# Fitting a helical minibinder to a Roseibium cupin

The starting design is a 67-residue minibinder that rests its first and third helices against a cupin domain-containing protein from Roseibium.

Starting design: ESIEDQMVDIYRELERRKERRRRNGEANAPLDDEDQALMARFEELFSRSASGQFFRLMFQELVNELQ

Target, possibly one domain of the full protein: MVCNHIRLLAAVAVLSIPGLPALTSPSFAADVSISPVAKPKSPAAPVVAKPKPVASEEKAADAPAETPYKKVVDVFTGDSTIAGEKVVFPAKDPGIKSLIVTMEPGEKTAWHQHGTPLYAYILEGDLTVTYEGIGERHYKPGDGFLEAMHVTHQGHNTGTTPVRILAVFLTGDGHKPTIPEKAPSGSQ

Here is the predicted structure of the unmutated complex.
Amino acid sequence: MVCNHIRLLAAVAVLSIPGLPALTSPSFAADVSISPVAKPKSPAAPVVAKPKPVASEEKAADAPAETPYKKVVDVFTGDSTIAGEKVVFPAKDPGIKSLIVTMEPGEKTAWHQHGTPLYAYILEGDLTVTYEGIGERHYKPGDGFLEAMHVTHQGHNTGTTPVRILAVFLTGDGHKPTIPEKAPSGSQ
Amino acid sequence: ESIEDQMVDIYRELERRKERRRRNGEANAPLDDEDQALMARFEELFSRSASGQFFRLMFQELVNELQ
Repeated sequence: MVCNHIRLLAAVAVLSIPGLPALTSPSFAADVSISPVAKPKSPAAPVVAKPKPVASEEKAADAPAETPYKKVVDVFTGDSTIAGEKVVFPAKDPGIKSLIVTMEPGEKTAWHQHGTPLYAYILEGDLTVTYEGIGERHYKPGDGFLEAMHVTHQGHNTGTTPVRILAVFLTGDGHKPTIPEKAPSGSQ
Repeated sequence: ESIEDQMVDIYRELERRKERRRRNGEANAPLDDEDQALMARFEELFSRSASGQFFRLMFQELVNELQ
């Protein structure tokens, strides 16, 4: 019967997926709303000052327990940027954009601002950030902070090893995560 | 004026031109010759910039928004 073949072909196209659509509905939220607690791919960076950099009195006596990793380490709590700006989470189309920035010794970022909140965590190295009208701040591995948004700033790896920064933008409201700015007067 | 400051000027001009098109009801108009010339100048300066990696991310977003 000709109509059966044509209908079966159309139905086959539908049938070739019937179980999949039901199973592929992003339901079960289990994957969406129950996503495992954040995937910090590594433990909270061992903020343990395991290097013993102090030439004098070795800091080993002042260091936290050298091993093992603790189950929970407080890294950051707050709602204001390092510049004192109150952070407001985006309401429209909220999301996360996360990346790791690597800076070689001596490297500088462009001068910039952020249109969306930025949580930064130093994975490696020593980062210096210069903030227009404020001055310099120094960050080291294990430091977490809310970066300045509407204060123009420039990152600089002032150390001798690479800097690696986990940057987490809280996106939304149609704002740009990073906004280029001209160098402040006298910064040349 | 530094290469980076020139790139900022171009970025700002492209944003201003995009906003003008949106306000005029022309948000979907194709990029004109001046937009394309500005984008080409930006790319040339980018190739010479010591901070180019950070400008690449912002430039790509701008291009995507102009689509």

Binder helix 1 lies along target residues K176 to A183, surrounding a nonpolar contact at target P180 with salt bridges. Helix 3 also reaches that proline and covers target V101, T109 and A110. All structures and binding outcomes here are computed, with no affinity measurements behind them.

Each step mutates the incumbent, the best design so far, and is judged against it. Mutated residues always belong to the binder.

## The surface around target P180

Step 1. Y11 rests on target P180, while R12 and E15 form salt bridges with target E181 and K176. What follows from Y11→E + R12→K + E15→L?

Result: The variant is predicted to bind far more weakly and cannot be placed reliably on the target. Losing the ring against proline and the charge facing lysine could both contribute.

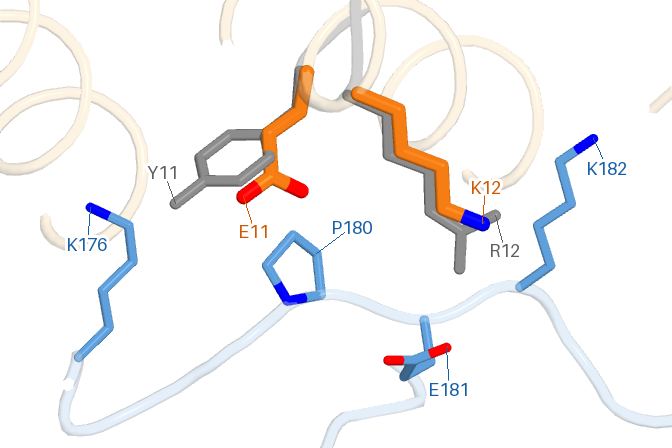
Y11→E and R12→K near target K176, P180 and E181, with old side chains gray, new ones orange and target residues blue. Only one of the repeated predictions is pictured each time, with dashes for its possible hydrogen bonds; only those that persist from model to model count as bonds in the text.

Step 2. Besides Y11 on target P180, S51 grazes target K108 and A110, and M58 lies against target T178 and P180. How does Y11→A + S51→R + M58→E fare?

Result: These mutations are predicted to diminish binding sharply. No dependable bound arrangement emerges, plausibly because two nonpolar contacts with the proline disappear together.

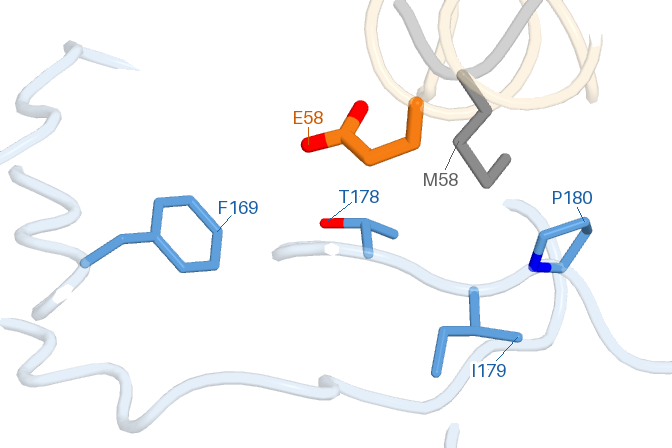
M58→E beside target T178, I179 and P180.

Step 3. What happens with Y11→K alone, exchanging the ring on target P180 for a flexible, charged chain?

Result: This single mutation is predicted to diminish binding greatly, and the binder's placement becomes uncertain. Aromatic rings stack well on proline, so the loss of tyrosine may also underlie the previous two outcomes.

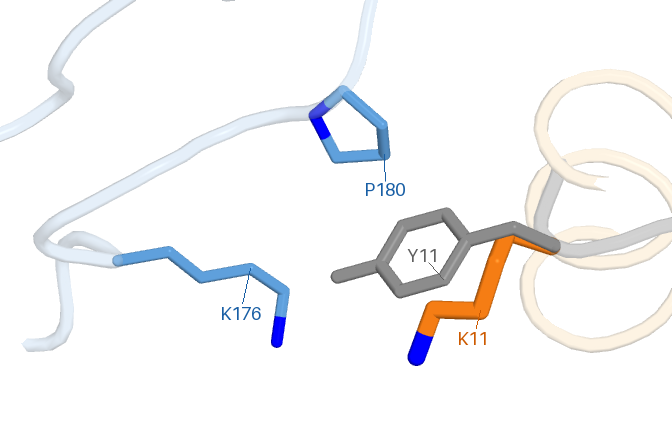
Y11→K near target K176 and P180.

## Helix 3 and the neighbouring contacts

Step 4. F54 sits against target V101 and T109. What does F54→S do?

Result: Predicted binding is about unchanged. The binder shifts, and S54 only brushes target T109. The large ring appears dispensable in this setting, but with nothing gained the incumbent keeps F54.

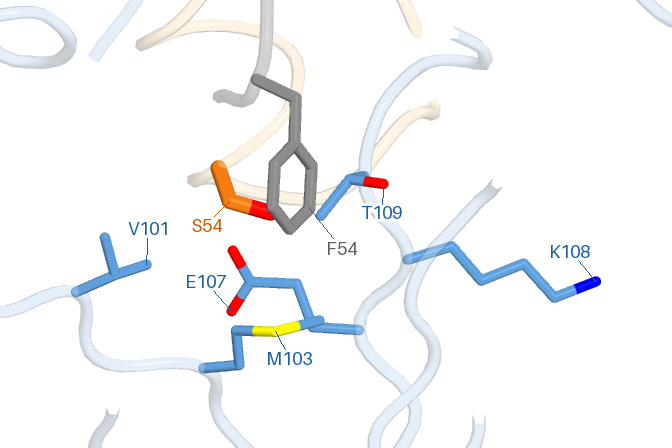
F54→S among target V101, M103 and T109.

Step 5. R12 and E65 pair with target E181 and K176, and M58 covers target T178 and P180. How does R12→N + M58→G + E65→W compare?

Result: It is predicted to bind more weakly. The binder sits differently, both salt bridges are gone, and G58 scarcely reaches methionine's former partners. Glycine may also loosen the helix, though these effects cannot be separated.

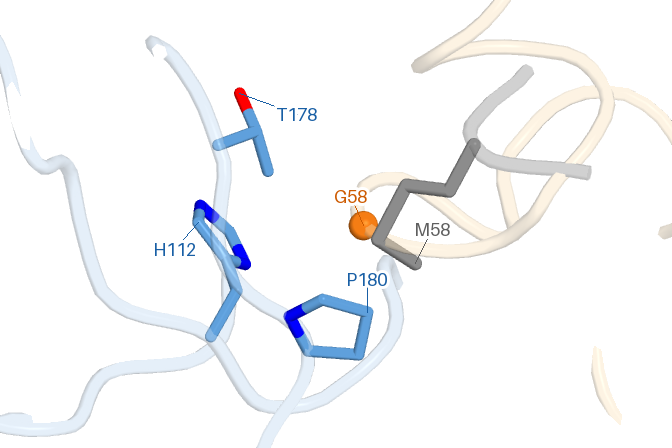
M58→G near target H112, T178 and P180.

Step 6. D5 touches target K182 and hydrogen-bonds to the target A183 backbone, V8 nestles against target P180 to K182, and S51 skims target K108 and A110. What comes of D5→Q + V8→D + S51→W?

Result: The combination is predicted to diminish binding severely, leaving no trustworthy model of the complex. One possible cause is the placement of a negative charge in valine's snug site beside target E181.

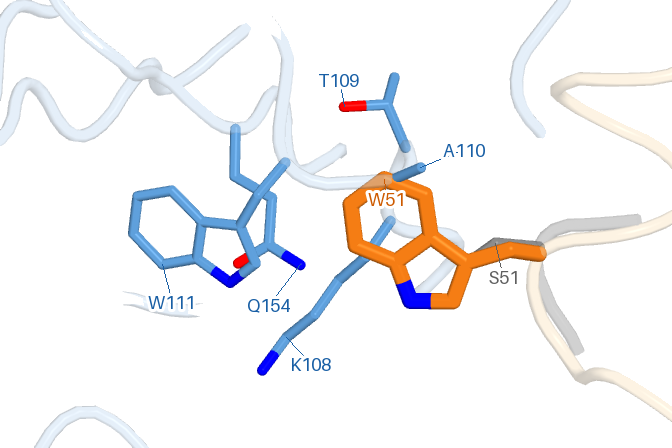
S51→W near target K108, T109 and A110.

Step 7. M58 contacts target T178 and P180. What is the effect of M58→Q, a polar side chain of similar length?

Result: Glutamine is predicted to boost binding, and this variant becomes the incumbent. The binder adopts a different pose, with Q58 against target T109 and hydrogen-bonded to the target A110 backbone. An amide can satisfy backbone groups in a way methionine cannot, which may be part of its advantage.

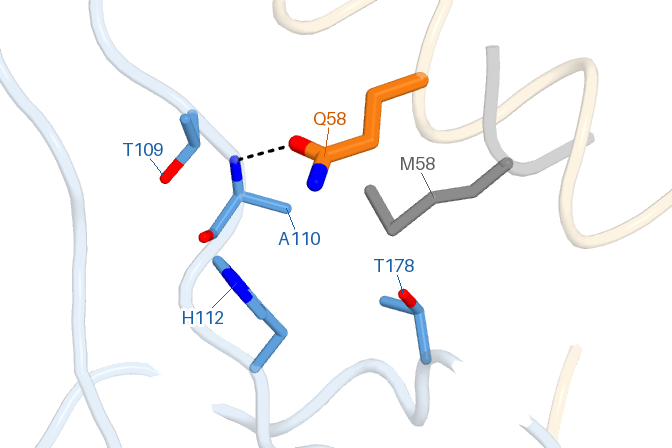
M58→Q among target T109, A110, H112 and T178.

Step 8. F55 now lies on target T109 and A110, while L57 and N64 have no lasting target contact. What about F55→L + L57→Q + N64→A?

Result: The design is predicted to bind more weakly. It shifts so that L55 meets target A110 and P180, and binder E61 gains a salt bridge to target K97. However, binder F54 and Q58 lose their hydrogen bonds to target E107 and A110, which may outweigh the gains.

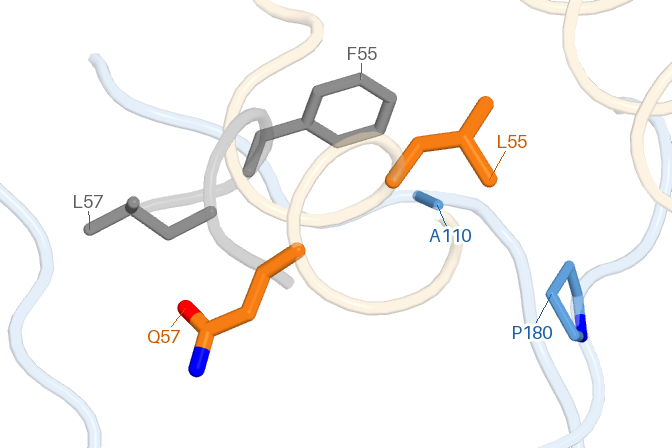
F55→L and L57→Q with target A110 and P180.

## The target K182 loop and the binder's middle helix

Step 9. E1 forms a salt bridge with target K182, and M39 in helix 2 has no steady partner on the target. How does E1→V + M39→E turn out?

Result: The pair is predicted to diminish binding. The pose shifts, and neither new residue holds on to the target. The lost charge pair is one candidate cause, and an effect of E39 on the binder's fold is another.

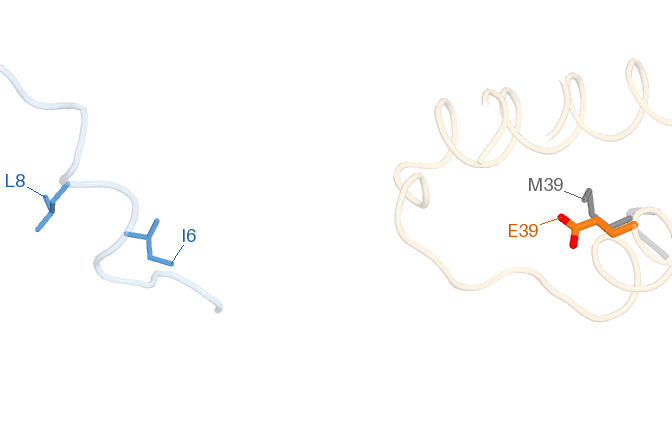
M39→E with target I6 and L8.

Step 10. V8 fits against target P180, E181 and K182, whereas E43 makes no regular target contact. What does V8→W + E43→I bring?

Result: This variant is predicted to bind much more weakly, with no reliable docking position. Tryptophan is probably too bulky here. Together with step 6, this suggests a small nonpolar site, although neither step isolates position 8.

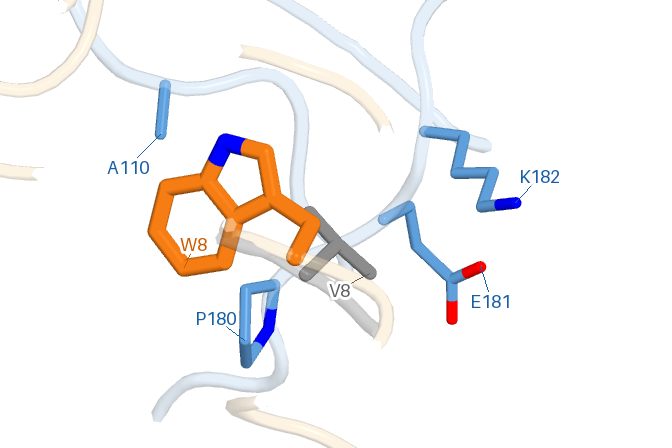
V8→W beside target P180, E181 and K182.

Step 11. F46 in helix 2 lacks a steady target contact, and F55 rests on target T109 and A110. Where does F46→L + F55→M lead?

Result: The design is predicted to bind more tightly, and both mutations are carried forward. M55 lies on target A110 and P180, while L46 stays off the interface. In the shifted pose, binder S51 hydrogen-bonds to the target K108 backbone, and binder F54 and L57 meet target K108 and L99. These gains may offset the lost hydrogen bonds of F54 and Q58, but neither mutation can be credited alone.

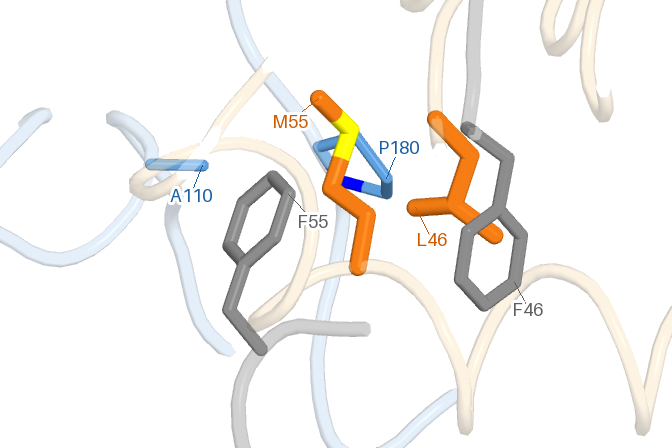
F55→M and F46→L with target A110 and P180.

Step 12. E1 and D5 both engage target K182, D5 also bonds to the target A183 backbone, and V63 has no stable target contact. What happens with E1→D + D5→E + V63→W?

Result: Together they are predicted to diminish binding greatly, and no convincing pose remains. The charges are preserved, so side-chain reach may matter at this loop, or the bulky W63 may disturb the helical bundle.

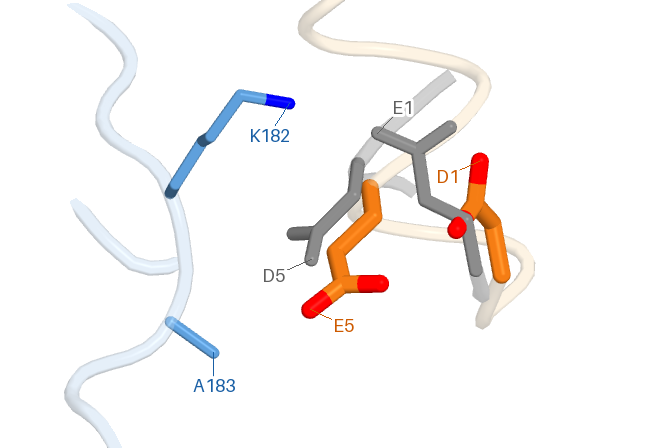
D5→E and E1→D beside target K182 and A183.

## Between target L99, A110 and T178

Step 13. In the incumbent, L57 touches target L99, and Q58 lies against target T178 and P180. How does L57→Q + Q58→M perform?

Result: It is predicted to bind more weakly. M58 spreads across target T178 to P180, but Q57 lets go of target L99 and binder S51 loses its hydrogen bond. The methionine contacts apparently do not make up for what is lost.

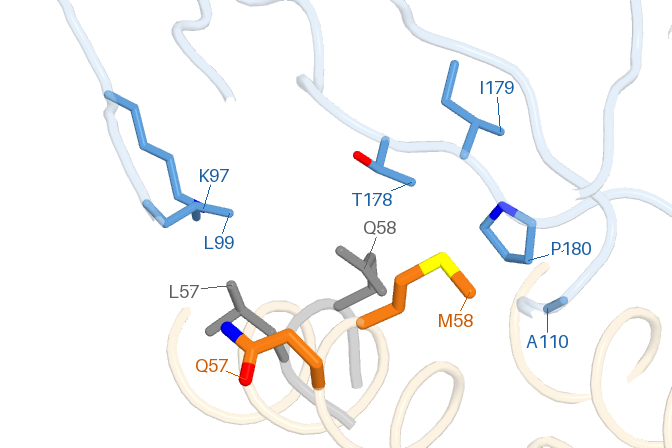
Q58→M and L57→Q near target L99, T178, I179 and P180.

Step 14. What does Q58→M do by itself, replacing the same glutamine on target T178 and P180?

Result: The reversal is predicted to diminish binding strongly. M58 keeps only target P180, and the shifted binder loses its S51 hydrogen bond and its contacts with target M103 and L99. Glutamine is thus favored even without its bond to target A110, perhaps because it helps seat the helix. The contacts do not fully explain why adding L57→Q softened the loss.

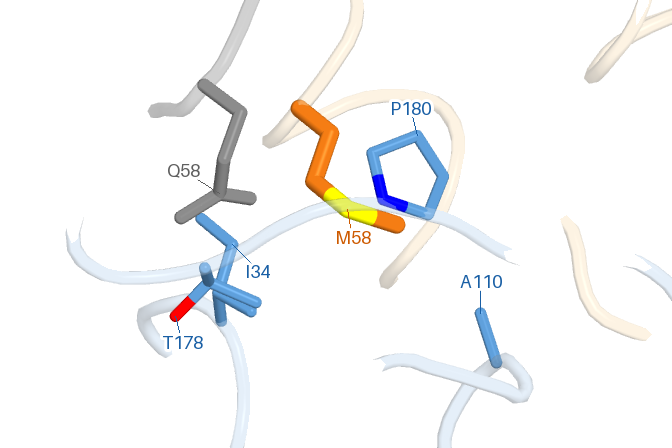
Q58→M near target A110, T178 and P180.

Step 15. A50 and Q53, around the start of helix 3, make no steady target contacts, while M55 sits on target A110 and P180. What follows from A50→E + Q53→P + M55→L?

Result: The trio is predicted to boost binding and joins the incumbent. L55 settles on target T109 and A110, P53 grazes target E107, and E50 remains free. Binder F54 and Q58 regain their hydrogen bonds to target E107 and A110, at the cost of contacts with target K108 and L99. Proline often suits a helix's first turn and may favor this seating. L55 also appeared in step 8, so its value may depend on its neighbours.

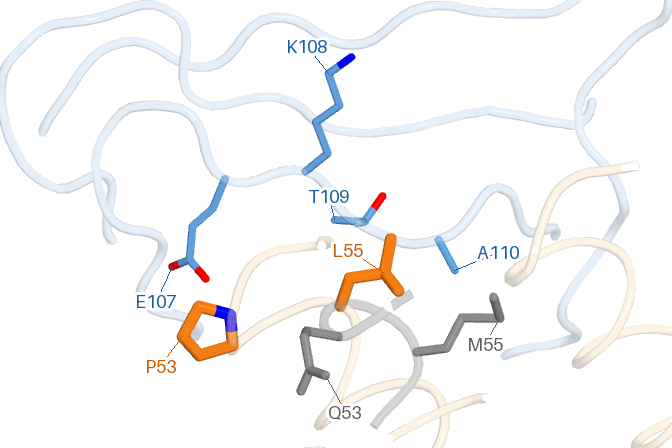
M55→L and Q53→P along target E107 to A110.

Step 16. Q58 now touches target A110 and bonds to its backbone, and L66 just reaches target K176. How does Q58→M + L66→M compare?

Result: The variant is predicted to bind far more weakly. M58 moves to target T178 through P180, M66 finds no steady partner, and binder F54 and L55 lose contacts with target M103, E107 and T109. Given step 14, removing glutamine is the likelier cause.

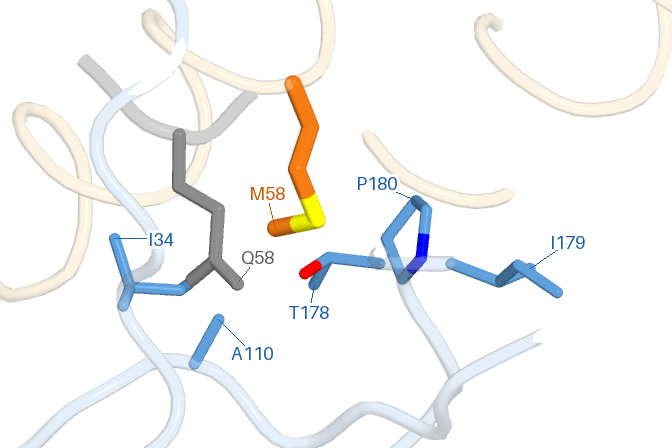
Q58→M with target A110, T178, I179 and P180.

Step 17. E44 and L57 currently have no consistent target contact, and L66 brushes target K176. What does E44→A + L57→M + L66→M do?

Result: These mutations are predicted to diminish binding. M57 reaches target L99, and binder S51 bonds to the backbone of target K108 and T109. The shift costs the F54 and Q58 hydrogen bonds and brings binder K18 near the like-charged target K176, apparently a poor trade here.

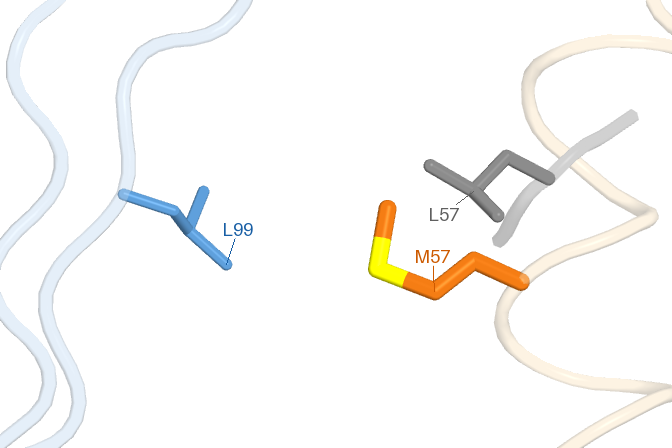
L57→M beside target L99.

## Helix 1 along target P180 to K182

Step 18. V8 lies against target P180, E181 and K182, and D9 forms a salt bridge with that lysine. What comes of V8→Q + D9→W?

Result: The design is predicted to bind much more weakly, and its position on the target is unresolved. Removing a compact nonpolar contact and the adjacent charge pair probably unseats helix 1.

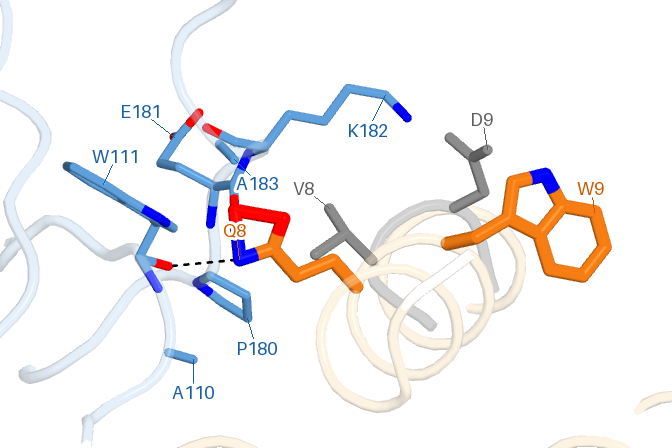
V8→Q and D9→W near target P180, E181 and K182.

## The interface as a whole

The best design comes from step 15 and is predicted to bind far more tightly than the start. It carries F46→L + A50→E + Q53→P + F55→L + M58→Q.

Final design: ESIEDQMVDIYRELERRKERRRRNGEANAPLDDEDQALMARFEELLSRSESGPFLRLQFQELVNELQ

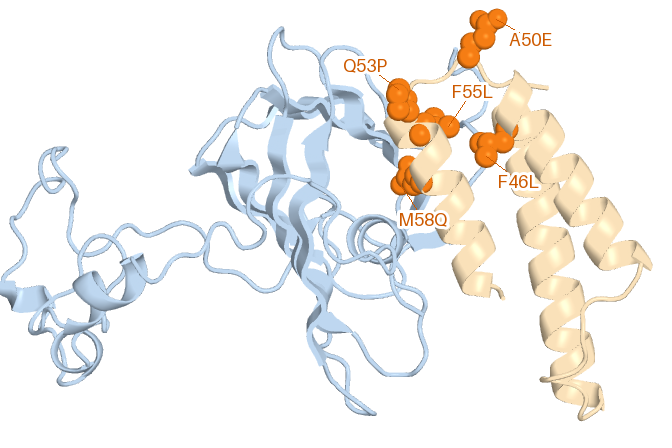
The final complex, with the target pale blue, the binder pale orange and side chains that differ from the start as orange spheres.

On helix 1, the predictions favor an aromatic Y11 and a compact, nonpolar V8 against target P180. Around them, binder D5 bonds to the target A183 backbone, and binder D9, R12 and E15 complement the charges of target K182, E181 and K176. Of these binder positions, only 11 was mutated alone.

On helix 3, the clearest preference is for glutamine over methionine at position 58, whose amide ends up bonded to the target A110 backbone. Nonpolar binder residues surround it: L55 and F59 on target A110, L62 on target T178 and P180, and F54 on target V101, M103 and T109, although serine was tolerated at 54 in the starting design.

The predictions argue against replacing the ring at 11 with a small or charged side chain, putting bulky or polar residues at 8, stripping helix 1 of its salt bridges, or restoring methionine at 58. Because the binder shifts readily, they favor a new contact only when the rest of the interface stays well seated.